Fitting a minibinder to 8-oxo-dGTP diphosphatase

An exposed strand edge poses a double chemical problem: its backbone needs hydrogen-bond partners, while the greasy side chains around it need cover. This site on a gammaproteobacterial 8-oxo-dGTP diphosphatase offered such a surface, bordered by a loop rich in charged residues. The starting 73-residue minibinder met it mainly with its second helix and a C-terminal strand.

Target sequence: MIFNEHQQVLLGKRLGKHGYGTRAFPGGHLEYKESPFDCAVRETREETGLILNYVNQGPWTNDVFDDGSHYLTLFMLANHPGGIPRVLEPDKCEKWEWFDWNDLPAPLFRTIITLKSNHTDLIKSLKAKAHIGNYGSMLP

Starting binder: MSLVEEFEALIEELANDPSSTQEDFEAALLSYMAAYVLTGESEEEVEEGYDEMPEIYKEYTGIDVSGARILIQ

Modelled complex:
């Protein structure tokens, strides 16, 4: 979950297996020997070319998709002022756009729908956490 | 103690505490699964842990999270 200098979030139009045509945050699967922080930085660079300097741990969701796939999604929070995202994986994402949280596009990816329903009053807190640049351990 | 054993000890402690919430159980699961991905000695061992932790979770919560994968967004 990446915020710009206008406190808008970055969403991309998915072309992938799950949620085709829905809008989602940049991201991907956690890889072997990768921290959630390193995953957020890597996936954002690979998909958009944006370089994240500060990433904080956000909330999570627990989702079951229609095909039976099950995801524990950890949202990572970052602020990236002045960045222009590129479409570096055009077979997975059609475009990247910035949206106001109070005027999100439809349809949204399942994980964002769940996030909104679980955390309806937390958007101000998420925006504030995205500005606090700490690379601290998120593991026990 | 292994990460799986630490996770089971935590889940049992949460289950015995009447103040525990569903969020407490989910946070434990996510944190330990992510730790196992980071610190596991092999991909095969990590995949085995992805089977064991969901079973422990189901035993104490009644919620089936079998085959769950970690997505970062």
């Amino acid at each position: 979950m990446i915020f710009n200098e206008h406190q808008q979030v970055l969403l991309g139009k998915r072309l992938g297996k799950h949620g085709y045509g829905t809008r989602a945050f940049p991201g991907g699967h956690l890889e072997y020997k990768e921290s959630p922080f390193d995953c957020a930085v890597r996936e954002t660079r690979e998909e958009t070319g944006l370089i994240l300097n500060y990433v904080n741990q956000g909330p999570w969701t627990n989702d079951v998709f229609d095909d039976g796939s099950h995801y524990l999604t950890l949202f990572m929070l970052a602020n990236h002022p002045g960045g222009i995202p590129r479409v570096l994986e055009p077979d997975k994402c059609e475009k990247w756009e910035w949206f106001d949280w109070n005027d999100l596009p439809a349809p949204l990816f399942r994980t964002i729908i769940t996030l909104k329903s679980n955390h309806t009053d937390l958007i101000k807190s998420l925006k504030a956490k995205a500005h606090i640049g700490n690379y601290g351990s998120m593991l026990p | 103690m292994s990460l799986v054993e630490e996770f089971e000890a935590l889940i049992e402690e949460l289950a015995n505490d009447p103040s525990s919430t569903q969020e407490d159980f989910e946070a434990a699961l996510l944190s330990y699964m992510a730790a196992y991905v980071l610190t596991g000695e092999s991909e095969e061992e990590v995949e085995e842990g992805y089977d064991e932790m969901p079973e422990i979770y189901k035993e104490y919560t009644g919620i089936d999270v079998s085959g769950a994968r970690i997505l970062i967004q």

All structures and effects here were computed, and none was measured by experiment. Each design was built on, and compared with, the best one so far, called the working design.

1. The binder's Gly67 was changed to Asp and Leu71 to Arg. Gly67 had grazed the target's His70, while Leu71, in the binder's strand, packed against the target's Gly28, Tyr71 and Thr73. With both introduced, we saw looser predicted binding. Arg71 hydrogen-bonded to the target's His29 but left Gly28 and sat near the target's Arg14. That repulsion may have hurt, though Asp67, still barely in contact, could not be ruled out.

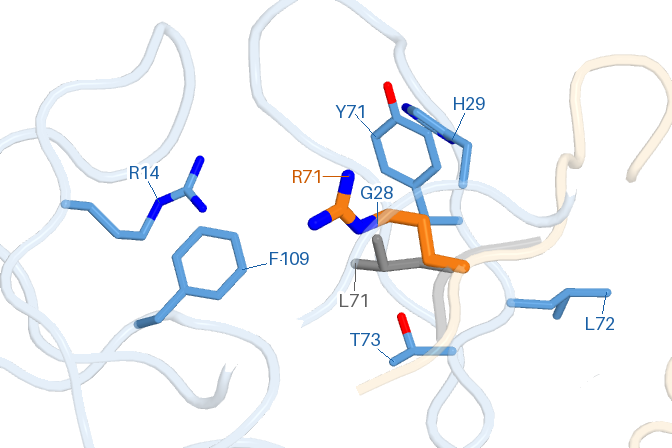
Leu71 to Arg near the target's Arg14, Gly28 and His29, with the old side chain gray, the new one orange and target residues blue. Only one of the repeated predictions is pictured each time, with dashes for its possible hydrogen bonds; the discussion ignores those that don't recur across predictions.

2. The binder's Leu71, lying across the target's Gly28, Tyr71 and Thr73, was changed to Asn alone. Adding this mutation was expected to weaken binding. Asn71 kept the backbone hydrogen bonds but lost Gly28, suggesting that a small polar amide covered this patch less well than leucine.

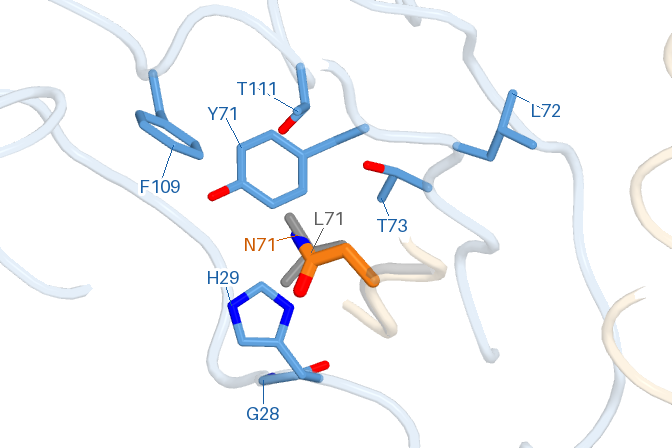
Leu71 to Asn among the target's Gly28, Tyr71 and Thr73.

3. The binder's Leu38 was changed to Glu and Ala68 to Leu. Leu38 had rested on the target's Lys33, Glu34 and Ser35, and Ala68, just before the strand, on its His70 and Leu72. The pair was predicted to be highly favorable for binding and became the working design. Leu68 offered the same partners more nonpolar surface, while Glu38 put a polar group by a polar loop, albeit near the target's like-charged Asp38. Either could have helped.

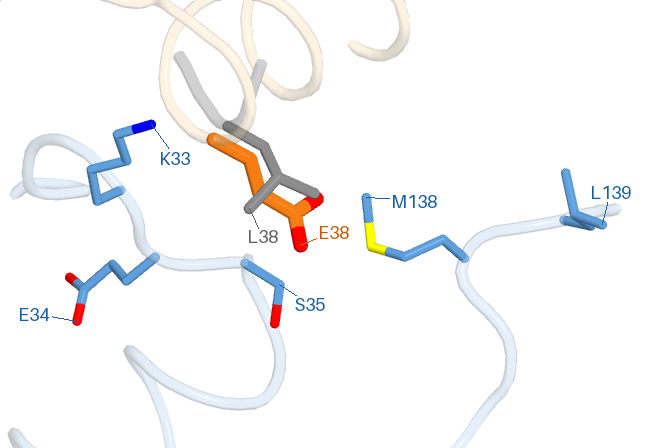
Leu38 to Glu beside the target's Lys33, Glu34 and Ser35.

4. The binder's Leu30 was changed to Met and Glu43 to Asp. Leu30, in the second helix, had packed against the target's Trp60, Leu72 and Leu74, and Glu43, in the third, against its Tyr32. This variant showed greatly reduced binding in the model. Met30 kept those partners and added Thr73, but Asp43 hardly reached Tyr32, and the binder's Glu26 came away from Trp60. Weaker cover of both aromatic rings was a plausible cause.

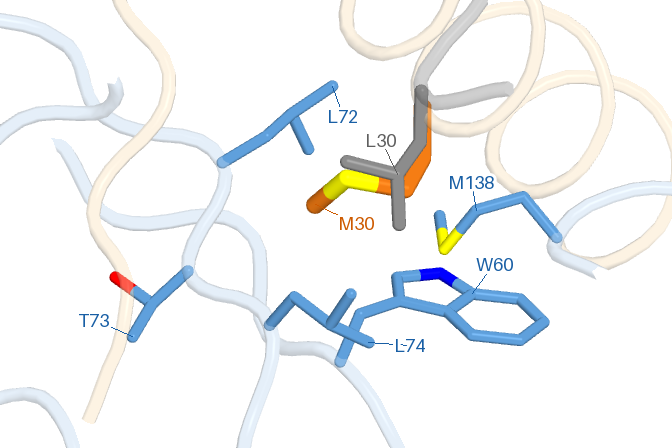
Leu30 to Met against the target's Trp60, Leu72 and Leu74.

5. The binder's Glu23 was changed to Leu and Glu41 to Tyr. Glu23 had only brushed the target's Trp60, and loop residue Glu41 had hydrogen-bonded through its backbone to the target's Tyr32. Predicted binding under these mutations was severely impaired. The binder could not be placed reliably, so no contacts explained the loss.

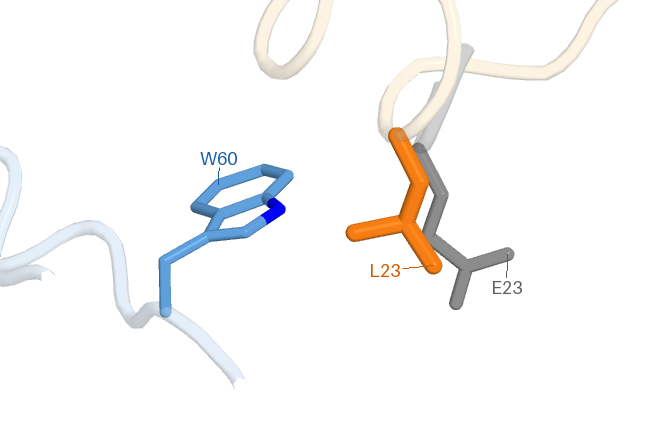
Glu23 to Leu near the target's Trp60.

6. The binder's Glu43 and Leu71 were both changed to Trp. Glu43 had leaned on the target's Tyr32, and Leu71 on its Gly28, Tyr71 and Thr73. Introducing the two gave far looser modelled binding. Trp71 reached new partners, including the target's His18, His29 and Phe65, while Trp43 moved to its Lys33. The binder shifted and its Glu26 lost Trp60, suggesting that the added bulk did not fit the original arrangement.

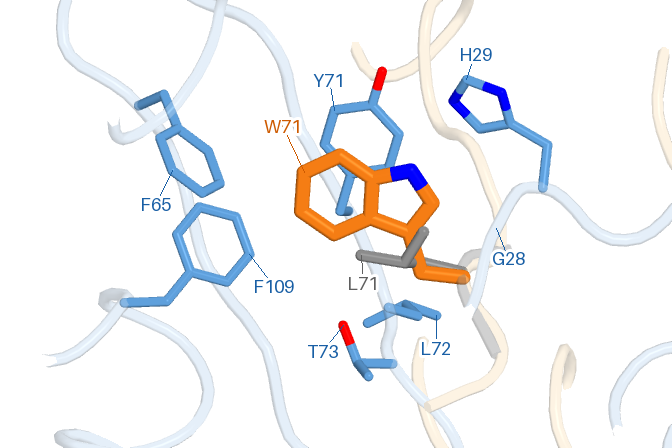
Leu71 to Trp among the target's His29, Phe65, Tyr71 and Phe109.

7. The binder's Gly40, in the loop after the second helix, was changed to Ala. Its backbone had hydrogen-bonded to the target's Tyr32 and Lys33. Adding the methyl group was expected to tighten binding, and Ala40 joined the working design. It made little contact, and the binder's Glu41 and Ser42 lost their backbone bonds to Tyr32. The contacts did not explain the gain, though replacing flexible glycine may have steadied the loop.

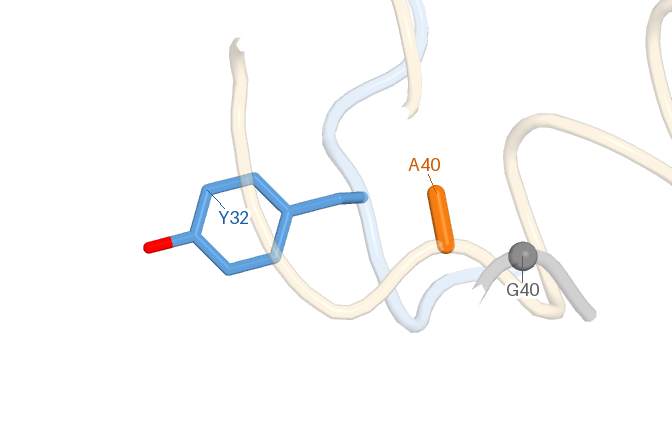
Gly40 to Ala beside the target's Tyr32.

8. The binder's Val37 was changed to Ala and Pro54 to Gln. Val37, late in the second helix, had packed against the target's Leu30 and Glu31, whereas Pro54 had no lasting contact. The pair was computed to be favorable for binding, and both were carried forward. Ala37 kept the target's Leu30 and a backbone bond to Lys33, while Gln54 stayed off the interface. Both new residues suit helices better than the old ones, so the benefit may have been structural.

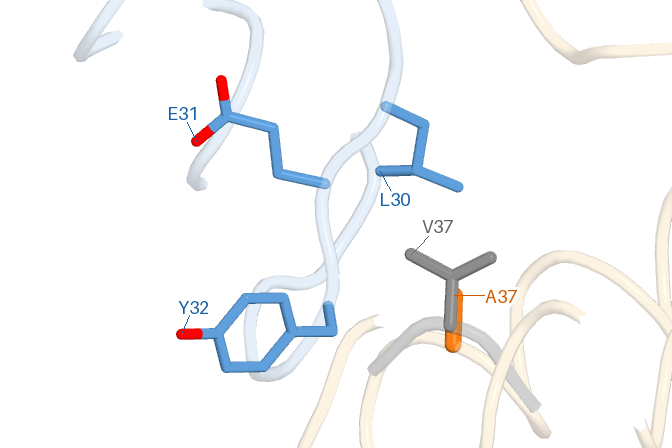
Val37 to Ala next to the target's Leu30, Glu31 and Tyr32.

9. The binder's Leu68 was returned to Ala and Ile72 changed to Leu. Leu68 had covered the target's His70 and Leu72, and Ile72 had filled a pocket of target Leu30, Pro36, Cys39, Ala40, Leu74 and Met76. The variant showed reduced predicted binding. Ala68 no longer reached the target's Leu72, and the new leucine missed the target's Ala40. Thinner nonpolar packing at either spot could have been responsible.

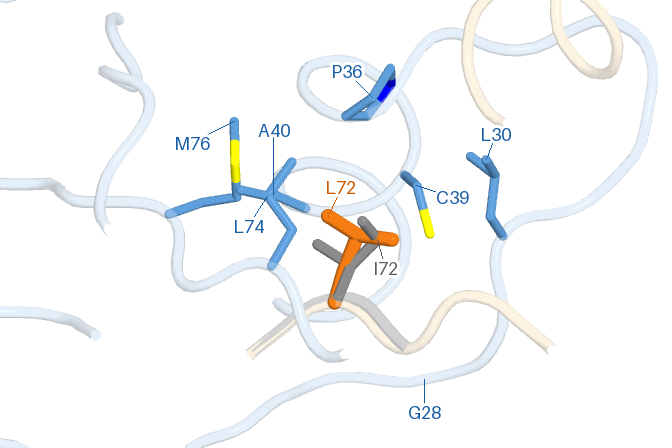
Ile72 to Leu among the target's Leu30, Pro36, Cys39, Ala40, Leu74 and Met76.

10. The binder's Ile70, a strand residue that packed against and shared backbone bonding with the target's Leu30, was changed to Val. Modelled binding was essentially preserved, and the working design stayed as it was. Val70 kept both interactions, so another branched, strand-friendly side chain apparently sufficed.

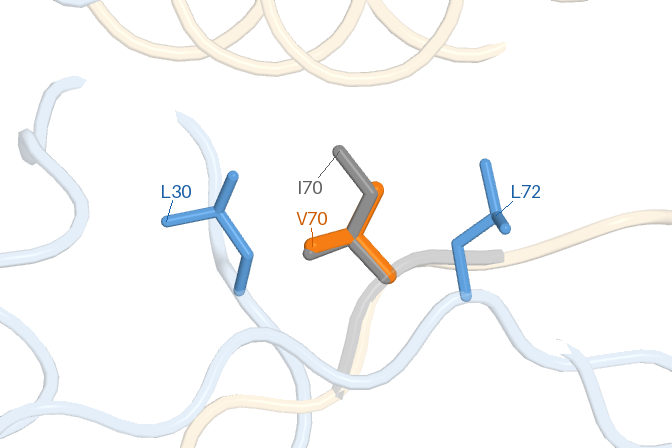
Ile70 to Val near the target's Leu30 and Leu72.

11. The binder's Leu68, resting on the target's His70 and Leu72, was changed to Val. With valine introduced, predicted binding held roughly steady, and Leu68 was retained. Val68 touched both partners plus the target's Tyr71. Unlike the alanine in design 9, it still reached Leu72, which may have been what this position required.

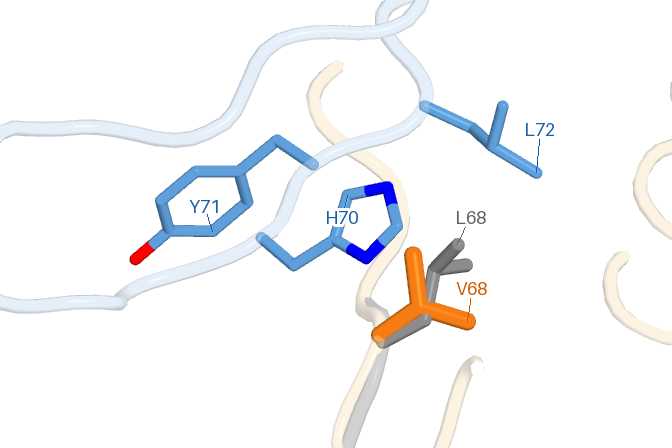
Leu68 to Val against the target's His70, Tyr71 and Leu72.

12. The binder's Glu26 was changed to Ser and Glu43 to Val. Glu26 had packed against and hydrogen-bonded to the target's Trp60 and Asn62, and Glu43 had lain on its Tyr32. Adding the pair was expected to weaken binding. Ser26 kept only its packing on Trp60, while Val43 still touched Tyr32. Serine's shorter reach was a possible cause, but was not tested separately.

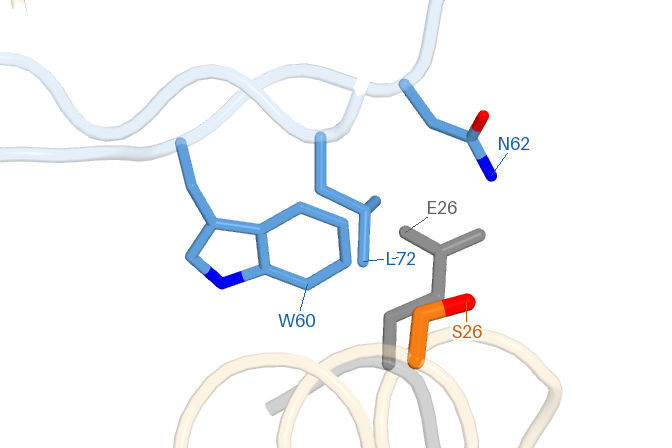
Glu26 to Ser beside the target's Trp60 and Asn62.

13. The binder's Leu29 was changed to Lys and Val65 to Leu. Leu29, in the second helix, had packed against the target's Leu72, and loop residue Val65 had skimmed its His70. The pair was predicted to be very unfavorable for binding. No dependable docked arrangement emerged. Burying a charge against leucine would be costly, but that explanation remained a guess.

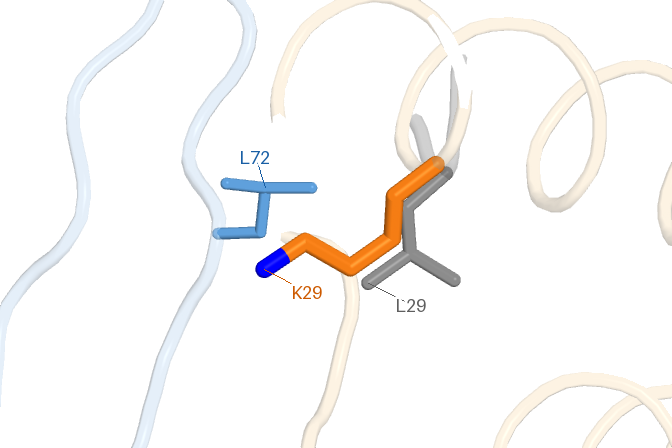
Leu29 to Lys near the target's Leu72.

14. The binder's Glu26, hydrogen-bonded to the target's Trp60 and Asn62, was changed to Arg. The variant showed nearly unchanged computed binding and was not adopted. Arg26 lost both hydrogen bonds but still packed against both residues. A long side chain therefore seemed to matter more here than those bonds or the sign of the charge.

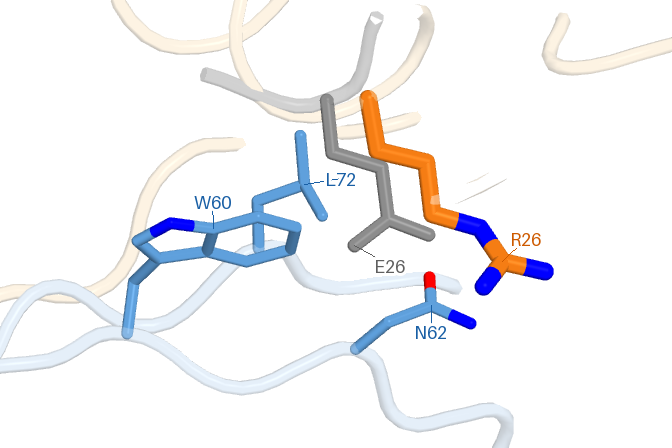
Glu26 to Arg beside the target's Trp60 and Asn62.

15. The binder's Glu38, which touched the target's Glu34 and Ser35 near its Asp38, was changed to Asn. Predicted binding was about preserved, and Glu38 stayed. Asn38 removed the like-charge pairing and hydrogen-bonded to the backbone of the target's Ser35. Evidently the repulsion had cost little, perhaps because water screened it.

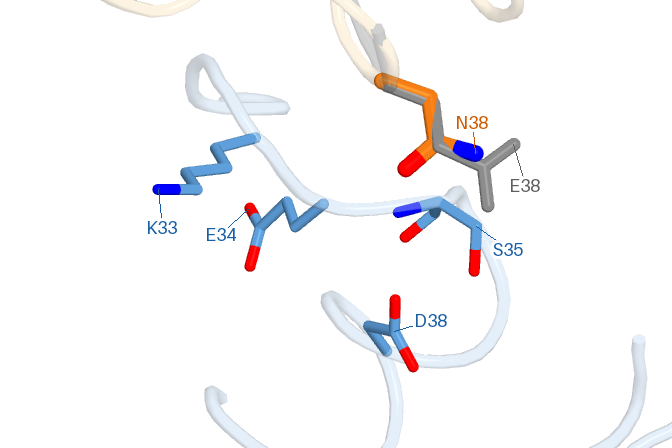
Glu38 to Asn by the target's Glu34, Ser35 and Asp38.

16. The binder's Ala40, whose backbone by now hydrogen-bonded to that of the target's Lys33, was changed to Lys. Introducing it left modelled binding about level, so Ala40 was kept. Lys40 made the same bond, suggesting that this position worked through its backbone and could accommodate a long side chain.

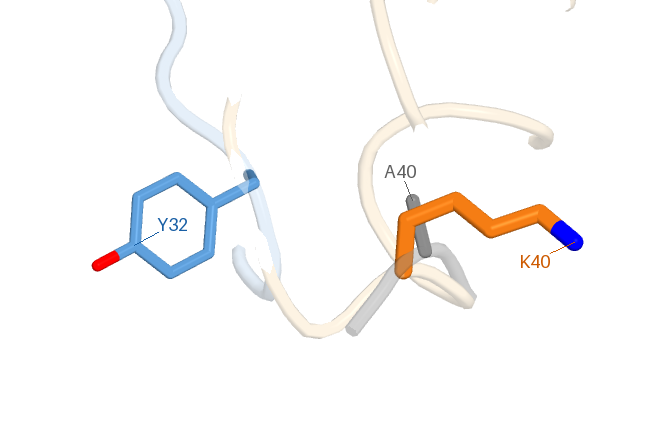
Ala40 to Lys near the target's Tyr32.

17. The binder's Ser31 was changed to Phe and Ala37 to Gln. Ser31 had barely met the target's Met138 and Leu139, and Ala37 had packed against its Leu30. Adding these was expected to make binding weaker. Phe31 reached the target's Gln57, Trp60 and Met138, and Gln37 hydrogen-bonded to the backbone of its Leu30 and Glu31. However, the binder's Ala40 lost its bond to Lys33, so either larger residue may have crowded the helix's fit.

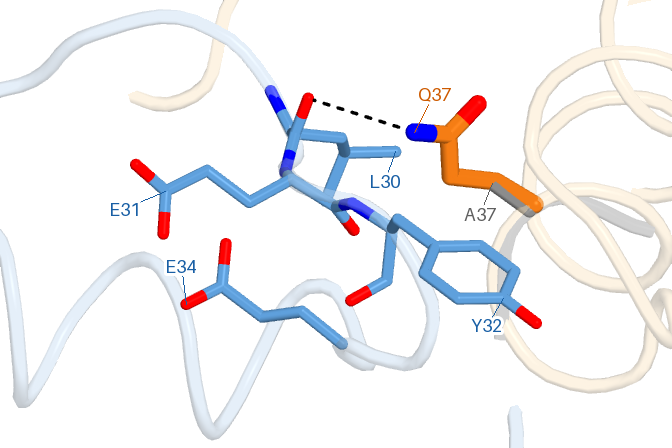
Ala37 to Gln against the target's Leu30, Glu31 and Tyr32.

18. The binder's Arg69 was changed to Gln. It had packed against the target's Tyr71 and paired its backbone with the target's His70 and Leu72. The mutation was predicted to be roughly neutral for binding and was not kept. Gln69 preserved all these contacts, so the positive charge appeared dispensable.

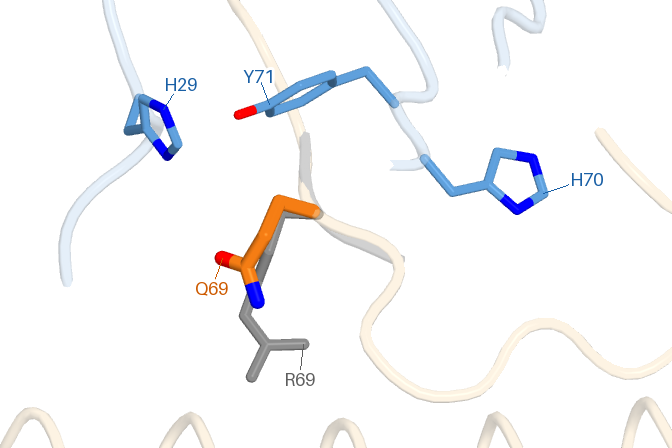
Arg69 to Gln beside the target's His29, His70 and Tyr71.

The best binder overall was design 8, carrying Val37 to Ala, Leu38 to Glu, Gly40 to Ala, Pro54 to Gln and Ala68 to Leu. It was predicted to bind far better than the starting binder, with a confidently modelled interface.

Final binder: MSLVEEFEALIEELANDPSSTQEDFEAALLSYMAAYAETAESEEEVEEGYDEMQEIYKEYTGIDVSGLRILIQ

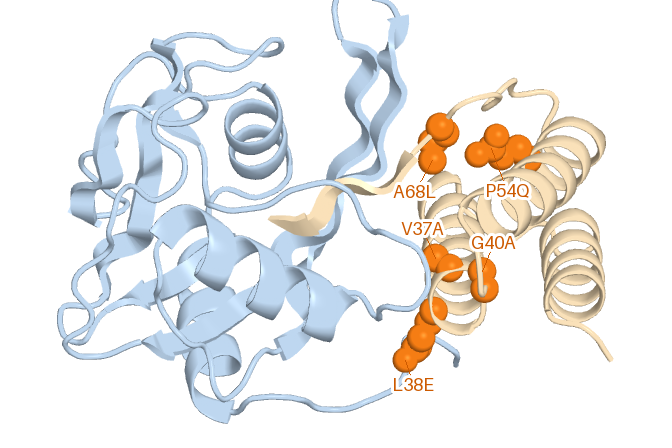
The final complex, with the target pale blue, the binder pale orange and side chains that differ from the start as orange spheres.

For this target, the predictions favored a binder strand at positions 69 to 73, hydrogen-bonded to the target's backbone on both sides and carrying medium nonpolar side chains. In the binder, that meant Leu at 71, Ile or Val at 70, and Leu or Val at 68. Ile72 filled the hydrophobic pocket, and Leu29 and Leu30 covered the target's Leu72, Leu74 and Trp60, though these three binder residues were only varied in paired mutations.

Around that core, the best predictions had a long side chain at binder position 26, Ala at 37, Glu or Asn at 38, Ala or Lys at 40, and Glu43 against the target's Tyr32. They argued against Asn at 71 and, less certainly, against charge at 29 or 71, shortening at 26, 43 or 68, and added bulk at 31, 37, 43 or 71, even when it brought new contacts.